# Shaping a nanobody against an OmpH-like protein from Veillonella

The target is an OmpH-like domain protein, annotated as an outer membrane protein, from an unclassified Veillonella. The site in question is a mostly helical surface that mixes polar and hydrophobic side chains.

Target sequence: MKSMWKRMATGAMMVCALGLVAGCGSSEKVGVVNTEKLVQESQKAKDINKEMEAKQKEVTDRLAQVQGTQTEEQFQQTQLNAQQELQIYGQAKGKEFKAYVESNIQAVAKEKELTVVANDQAIVSGGIDITEDVLKKMNESASSGETSK

The binder is a nanobody of 124 residues, starting from this sequence: QVQLVESGGGSVQAGGSLRLSCAASGSISSNYAMAWFRQAPGKGREGVAVIGSKPYYADAVKGRFTISQDNAKNTLYLQMNSLKPEDTAMYYCAAAESLGLGGNVLLQFFYAYWGQGTQVTVSS

Folding the sequences together gives this model.
């Protein structure tokens, strides 16, 4: 009875004692971001898309160089390998972009002293909208040929 | 692993209609964003439509093309009306796992899975 009752009571007290009822809310600053807008309006995303186009051209040119030297069966296999190469390249660029977006969100969150940032699709109401601040920071970083290191 | 197979391409005169289908197999689920891309000869691959959280279209096809999905059949559709010669291209189906970045993106690097394409030719 002692140990089982203590654990049940402790669990309930910890939940209540954490102040989840009333309101620690004014000390927590929650940011909200529209990540879809960041992706669509990002100069970095446009630059990556140009890199994808260049990679596709490089692969296509290599296929053209070997087409006349291979059987149909060999060339079909070469085409499948080329498609896999493009998929791997694209996945790496997707991860690069995600890291870029997250880094800029974290930078703005630090500047505004935010405790957490959530996607606007995860928040019904409230929060500090930082979408334009993040987009501005992202576009400053991507568009500058600046020499800052 | 996700496999995508396009069908429904063909030749049509300007002003005509075609309906493209993309059959998905493997572990495709409601957590995937799905899109149509196209590539004309000598040009880069460009986004046409995506169905993410809601349909989104490239300006060049808005009002003429409709993207839709039949989850029971694991199939993505592109209804193409009022076709123009400039719509001539290889059309590709693409899918992306949710990465938390939003689903309504018409940029090819966002998509990890691609079909082999289906040719659409629009003659004047």
């Amino acid at each position: 009875m002692k140990s089982m009752w203590k654990r049940m009571a402790t669990g309930a007290m910890m939940v209540c004692a954490l102040g989840l009822v009333a309101g620690c809310g004014s000390s927590e600053k929650v940011g909200v971001v529209n990540t879809e807008k960041l992706v669509q309006e990002s100069q970095k995303a446009k630059d990556i898309n140009k890199e994808m186009e260049a990679k596709q051209k490089e692969v296509t040119d290599r296929l053209a160089q070997v087409q006349g030297t291979q059987t149909e069966e060999q060339f079909q296999q070469t085409q499948l390998n080329a498609q896999q190469e493009l998929q791997i390249y694209g996945q790496a660029k997707g991860k690069e972009f995600k890291a870029y977006v997250e880094s800029n969100i974290q930078a703005v969150a630090k500047e505004k002293e935010l405790t957490v940032v959530a996607n606007d699709q995860a928040i019904v109401s409230g929060g500090i909208d930082i979408t334009e601040d993040v987009l501005k920071k992202m576009n400053e970083s991507a568009s500058s040929g600046e020499t800052s290191k | 692993q996700v496999q995508l197979v396009e069908s429904g391409g063909g030749s049509v005169q300007a002003g005509g209609s075609l309906r493209l289908s993309c059959a998905a197999s493997g572990s495709i689920s409601s957590n995937y964003a799905m899109a149509w891309f196209r590539q004309a000869p000598g040009k880069g691959r460009e986004g046409v439509a995506v169905i993410g959280s809601k349909p989104y279209y490239a300006d060049a096809v808005k009002g003429r093309f409709t993207i839709s999905q039949d989850n029971a059949k694991n199939t993505l559709y592109l209804q193409m009306n009022s076709l123009k010669p400039e719509d001539t291209a290889m059309y590709y189906c693409a899918a992306a796992e949710s990465l938390g970045l939003g689903g309504n993106v018409l940029l090819q690097f966002f998509y990890a899975y691609w079909g082999q394409g289906t040719q659409v030719t629009v003659s004047s």

Residues are numbered sequentially along each chain, without an antibody numbering scheme. Every structure here, and every verdict on whether binding rises, falls or holds, comes from computation rather than measurement. Each round alters the best design so far, called the reference.

## The binder's CDR3 loop

Round 1 alters the binder by Tyr111Met, and its predicted grip on the target loosens. A flexible chain replaces an aromatic ring, but neither the starting design nor the variant can be placed reliably on the target, so no contact explains the loss. The starting design remains the reference.

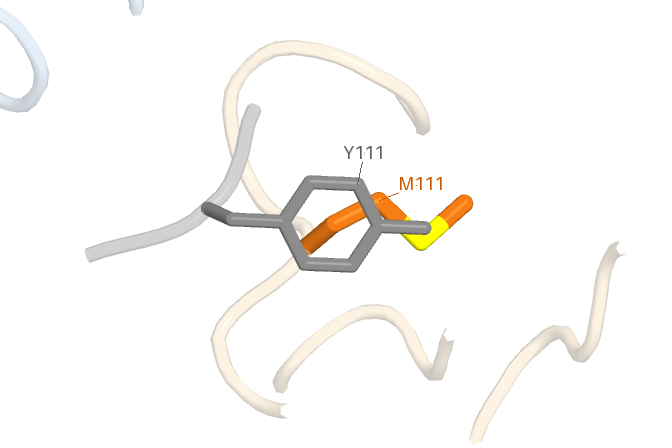
Tyr111Met has no target residue close enough to draw; in the close-ups, the old side chain is gray, the new one orange and target residues blue. Dashes in these pictures mark polar contacts in a single prediction; the text follows the consensus of the predictions, so the two can differ.

In round 2, the Phe109Leu variant is predicted to bind less tightly than the reference and is dropped. Leucine offers less hydrophobic surface than phenylalanine, which may matter, though the binding mode is still uncertain.

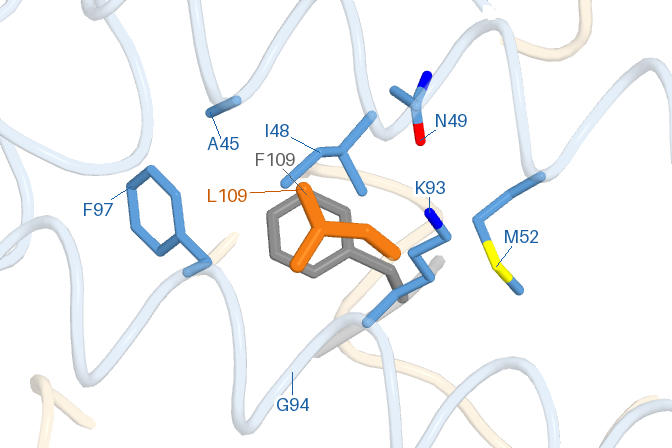
Phe109Leu, with target residues including Ile48, Met52 and Phe97.

With Ala112Ser in round 3, predicted affinity stays about where it is. Adding a hydroxyl keeps the side chain small, and the binder's placement remains unresolved. Alanine stays.

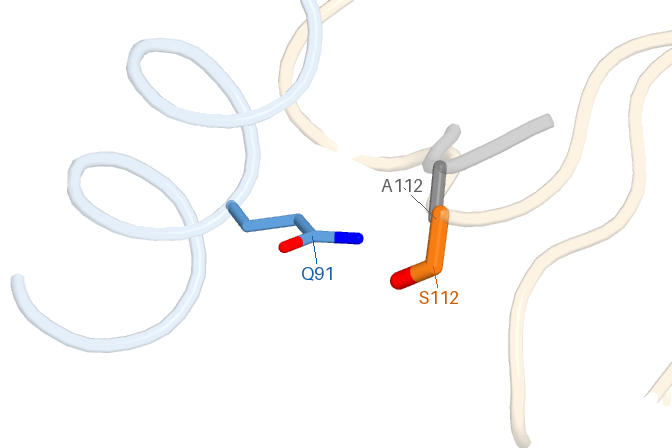
Ala112Ser, with the target's Gln91.

Round 4, Val105Trp, comes out as affinity-reducing in the prediction. The much larger ring may be hard to accommodate, but there are no dependable contacts to check that against. Valine is retained.

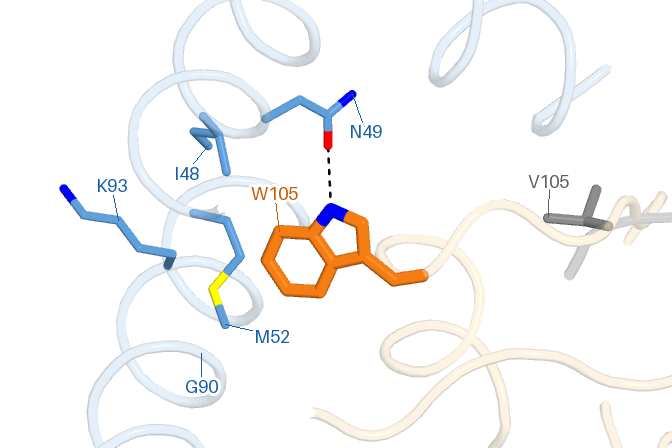
Val105Trp, with the old binder overlaid on the new pose and target residues including Ile48, Asn49 and Met52.

In round 5, modelled engagement by the Leu99Gly variant is essentially unchanged. Neither version docks convincingly, so this says little about what the leucine can contribute. The reference stands.

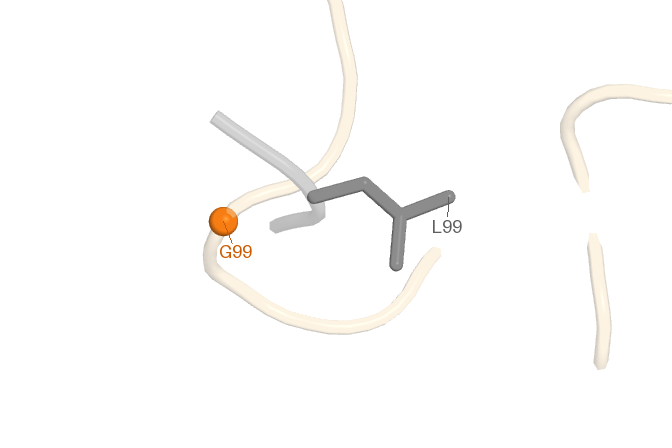
Leu99Gly, with no target residue near enough to draw.

Round 6 introduces Phe110Leu, and the predicted grip tightens. The model now settles on a binding mode, with the binder's Leu110 resting against the target's Phe97. A smaller side chain that is still hydrophobic plausibly lets the loop seat against that ring. This variant becomes the reference.

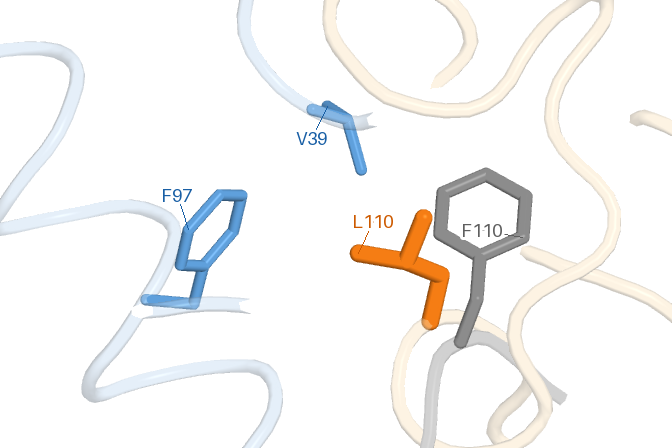
Phe110Leu, with the target's Val39 and Phe97.

The Ala112Leu variant of round 7 is expected to bind less tightly than this new reference. Alanine only grazes the target's Gln87 and Gln91, whereas leucine presses against Gln91. The binder shifts, however, and its Leu101 loses contact with the target's Thr35. Since serine was tolerated earlier, bulk is the likely problem, and alanine is kept.

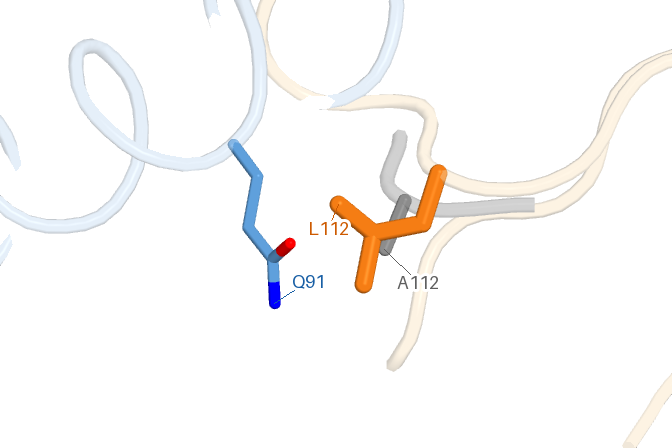
Ala112Leu, with the target's Gln91.

## Where CDR2 and CDR3 meet the target

With Ser53Met/Leu110Asn in round 8, predicted affinity falls sharply. In the reference, Ser53 of CDR2 hydrogen-bonds to the target's Gln121 and Leu110 lies against the target's Phe97. The variant has no credible binding mode. It gives up both a hydroxyl and a hydrophobic contact, so neither substitution can be blamed alone, and both are discarded.

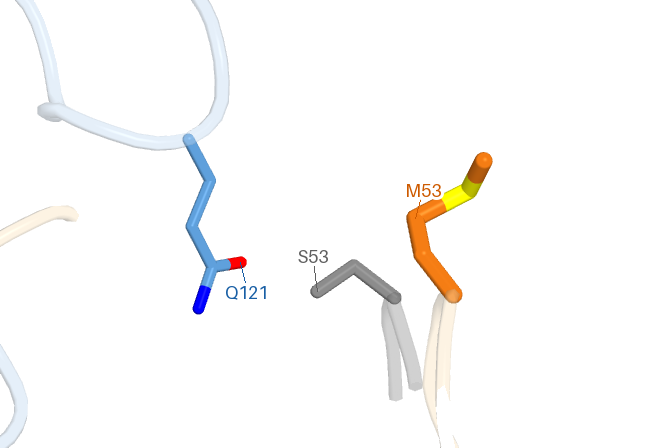
Ser53Met, with the variant overlaid on the earlier pose beside the target's Gln121.

Round 9, Ser53Gly/Gly100Ser, is computed to be roughly affinity-neutral. Position 53 loses its hydrogen bond to the target's Gln121. Gly100 makes backbone hydrogen bonds to the target's Thr35 and Asn119, while serine there only brushes Thr35. These bonds appear dispensable at this stage, although the contacts do not show what compensates. The reference is unchanged.

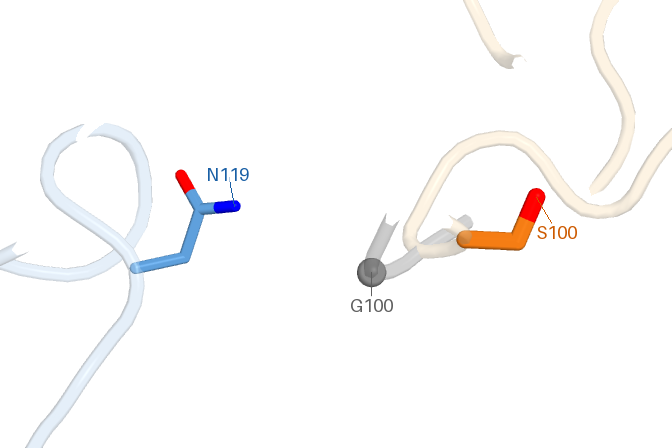
Gly100Ser, with the target's Asn119.

In round 10, predicted engagement by the Leu101Asn/Leu110His variant wanes steeply. The two leucines lie against the target's Thr35 and Phe97, respectively, and with polar replacements the model can no longer place the binder. Lost hydrophobic surface is a likely cause, but the two effects cannot be separated. Both leucines stay.

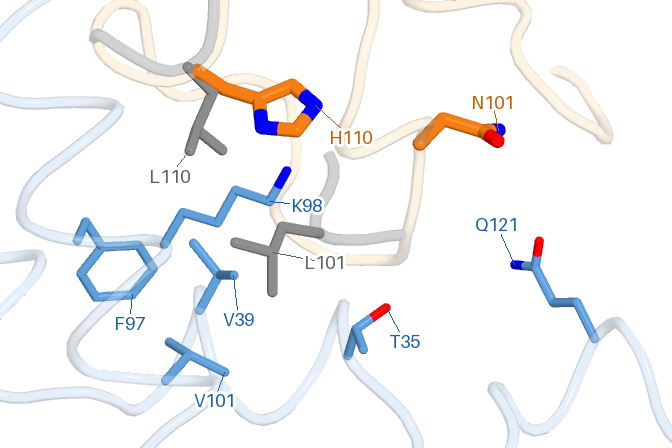
Leu101Asn/Leu110His, overlaid on the earlier pose, with target residues including Thr35, Val39 and Phe97.

## CDR3 along the target's helices

Round 11 alters the binder by Phe109Trp, tightening its predicted grip. Phenylalanine already nestles among the target's Ala45, Ile48, Met52 and Phe97. Tryptophan keeps those partners, reaches Gly90 and Lys93 as well, and hydrogen-bonds to Asn49. The pose adjusts, bringing the binder's Leu110 onto the target's Val39 and its framework Trp114 onto the target's Gln87.

Tryptophan's broad ring and NH group seem well suited to a hydrophobic pocket with a polar edge. A preference for size would also fit leucine's poorer result here. The variant becomes the reference.

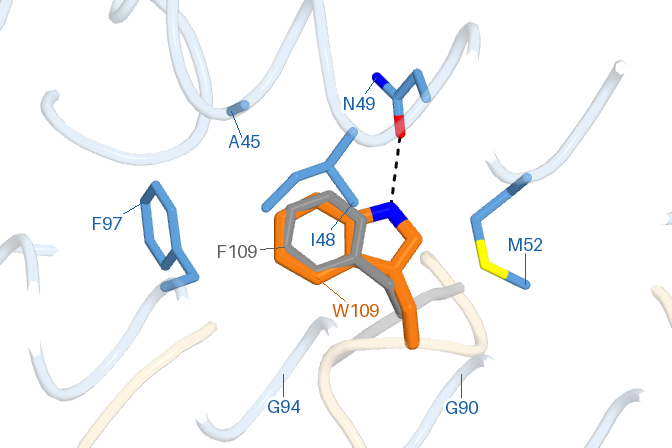
Phe109Trp, with target residues including Ala45, Ile48, Asn49, Met52 and Phe97.

In round 12, the Gly103Leu variant is predicted to bind less tightly than the reference. Glycine has no lasting contact, while leucine meets the target's Glu36 and the binder's Val105 gains the target's Gln40. But Leu110 comes away from the target's Val39. A greasy side chain beside a carboxylate may be poor payment for that loss, and the loop may need glycine's flexibility. Glycine stays.

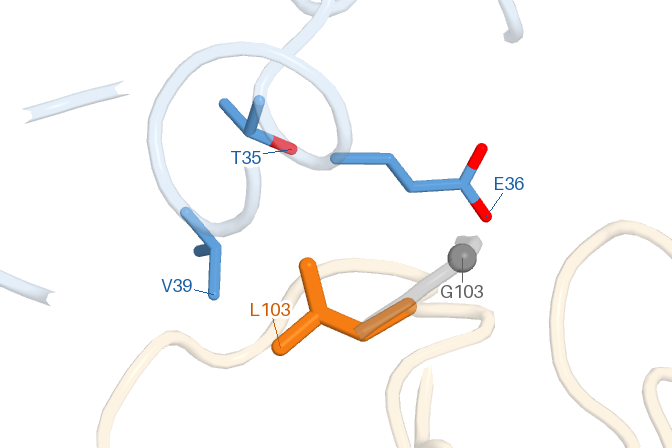
Gly103Leu, with the old binder overlaid on the new pose and the target's Thr35, Glu36 and Val39.

With Ser98Pro/Leu107Lys in round 13, predicted affinity increases. Neither residue at position 98 holds a contact with the target. Leu107 only skims the target's Val39 and Asn49, whereas lysine lies along Asn49. The binder repositions, and its Leu101 gains the target's Phe97. Proline may stiffen the loop, and lysine may suit the polar surroundings, but the credit belongs to the pair. Both enter the reference.

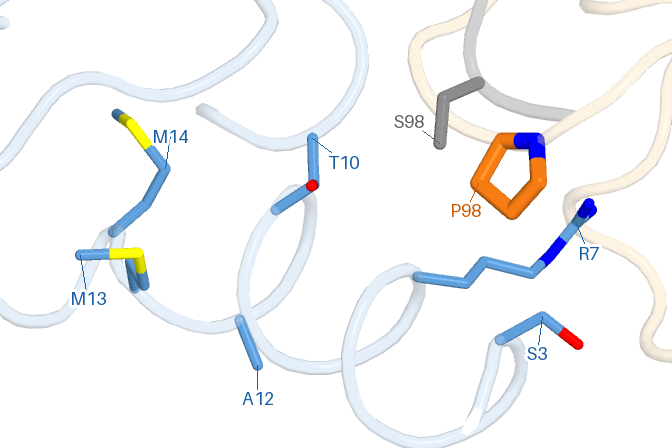
Ser98Pro, with target residues including Arg7, Thr10, Met13 and Met14.

Round 14, Leu110Pro, is predicted to be strongly affinity-reducing. Leucine's contact with the target's Val39 disappears, as does a hydrogen bond from the binder's framework Arg45 to the target's Gln87. Proline has less reach and constrains the backbone, either of which could unseat this stretch. Leucine is retained.

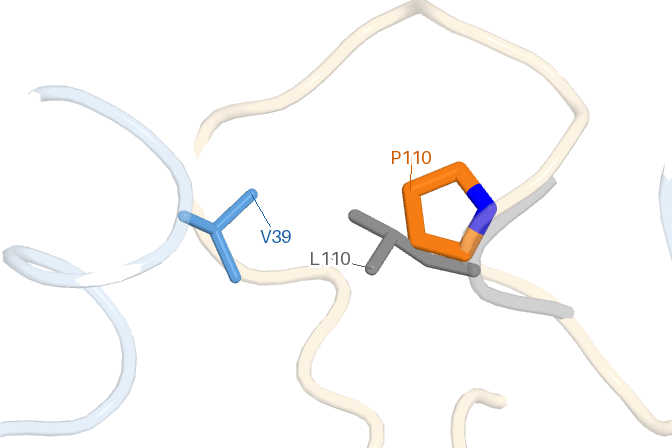
Leu110Pro, with the target's Val39.

## Binder position 101 and CDR1

In round 15, modelled engagement by the Leu101Phe variant weakens. Leucine bridges the target's Thr35, Phe97 and Lys98, but phenylalanine keeps only Thr35. The binder's Leu99 also loses its backbone hydrogen bond to the target's Asn119. The rigid ring seems to fit poorly enough to disturb the nearby backbone, and it is not adopted.

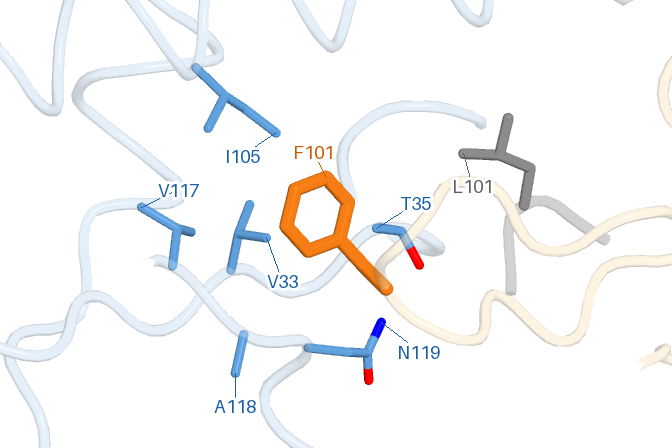
Leu101Phe, with the old binder overlaid on the new pose and target residues including Val33, Thr35 and Asn119.

Round 16 changes CDR1 by Ser29Gly, leaving the predicted grip much as it was. Neither residue keeps in touch with the target, which is consistent with the lack of effect. Serine stays.

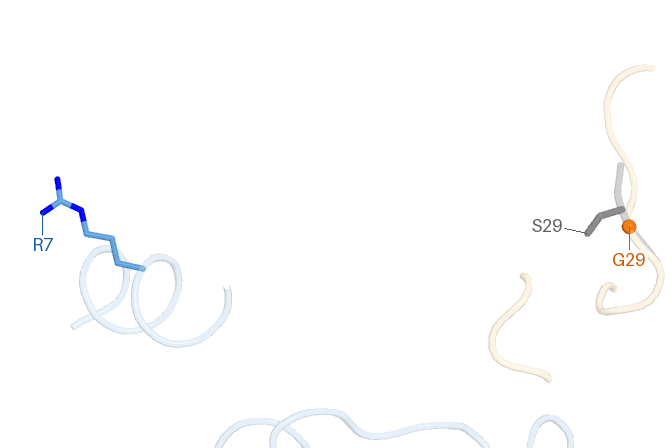
Ser29Gly, with the target's Arg7.

The Leu101Tyr variant of round 17 is expected to bind less tightly than the reference. Tyrosine keeps the target's Phe97 and Lys98 but trades Thr35 for Val39, and the binder's framework Gln39 gains a hydrogen bond to the target's Gln83. These contacts do not obviously explain the decline, though a ring may again be the wrong shape. Leucine remains.

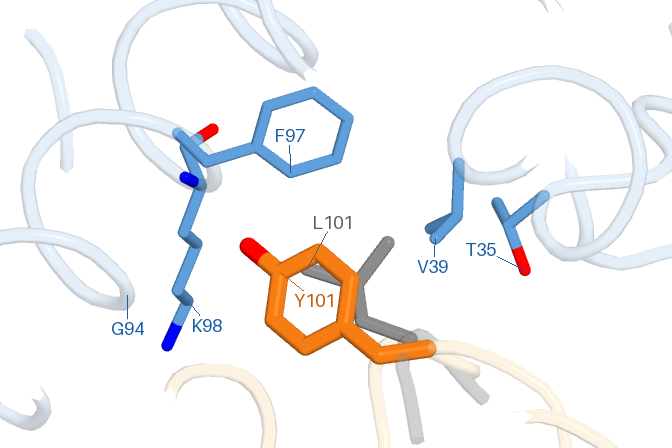
Leu101Tyr, with target residues including Thr35, Val39, Phe97 and Lys98.

With Leu101Pro in round 18, predicted affinity decreases. Proline holds none of leucine's three target partners, and the backbone hydrogen bond between the binder's Leu99 and the target's Asn119 is lost. Together with the aromatic variants, this suggests that the position needs leucine's particular reach and shape. The reference stands.

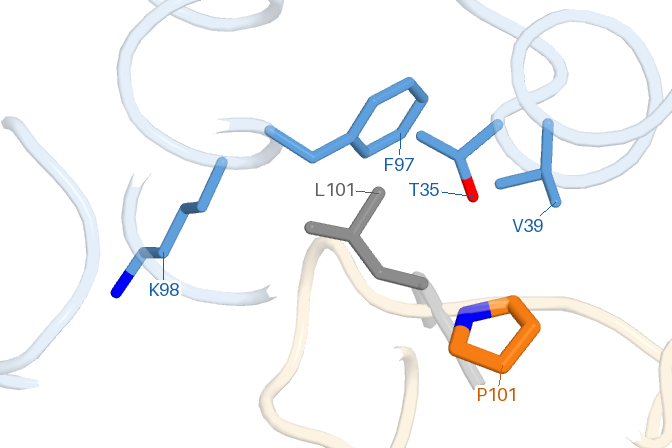
Leu101Pro, with the target's Thr35, Val39, Phe97 and Lys98.

## The interface as a whole

The best design is the one from round 13, carrying Ser98Pro/Leu107Lys/Phe109Trp/Phe110Leu. It is predicted to bind far better than the start, and its interface is modelled with confidence.

Final sequence: QVQLVESGGGSVQAGGSLRLSCAASGSISSNYAMAWFRQAPGKGREGVAVIGSKPYYADAVKGRFTISQDNAKNTLYLQMNSLKPEDTAMYYCAAAEPLGLGGNVLKQWLYAYWGQGTQVTVSS

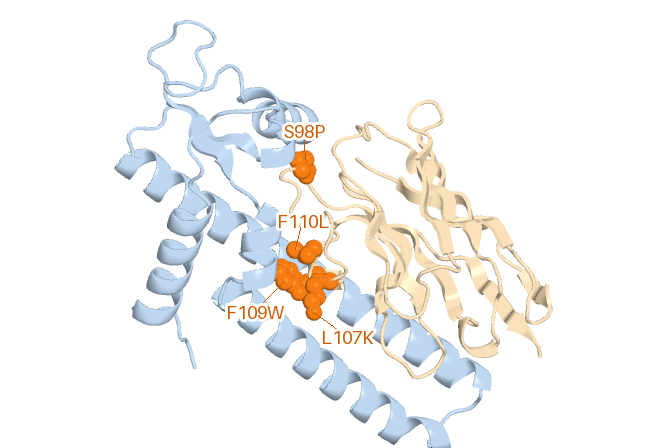
The final complex, with the target pale blue, the binder pale orange and side chains that differ from the start as orange spheres.

The predictions favor a binder that presents three hydrophobic CDR3 side chains. Position 109 does best with tryptophan, which fills the space among the target's Ala45, Ile48, Met52 and Phe97 and hydrogen-bonds to Asn49. Positions 101 and 110 do best with leucine, the first against the target's Thr35, Phe97 and Lys98 and the second against its Val39. Pro98 and Lys107 are favored as a pair.

Polar contacts surround this core in the model. The binder's Glu97 forms a salt bridge with the target's Lys98, and its Asn104 hydrogen-bonds to Glu36. The backbone of the binder's Leu99 bonds to the target's Thr35 and Asn119, and that of Ala112 to Gln91. From the framework, Tyr92 and Arg45 bond to the target's Gln83 and Gln87, respectively.

The predictions argue against aromatic rings or proline at binder positions 101 and 110, and against added bulk at 103 and 112. Polar replacements for the two leucines also look risky, though they were tried only in paired substitutions. Val105Trp and Tyr111Met are disfavored on weaker evidence, from before the binding mode settled. Throughout, a new contact is worth judging by what it costs the rest of the loop.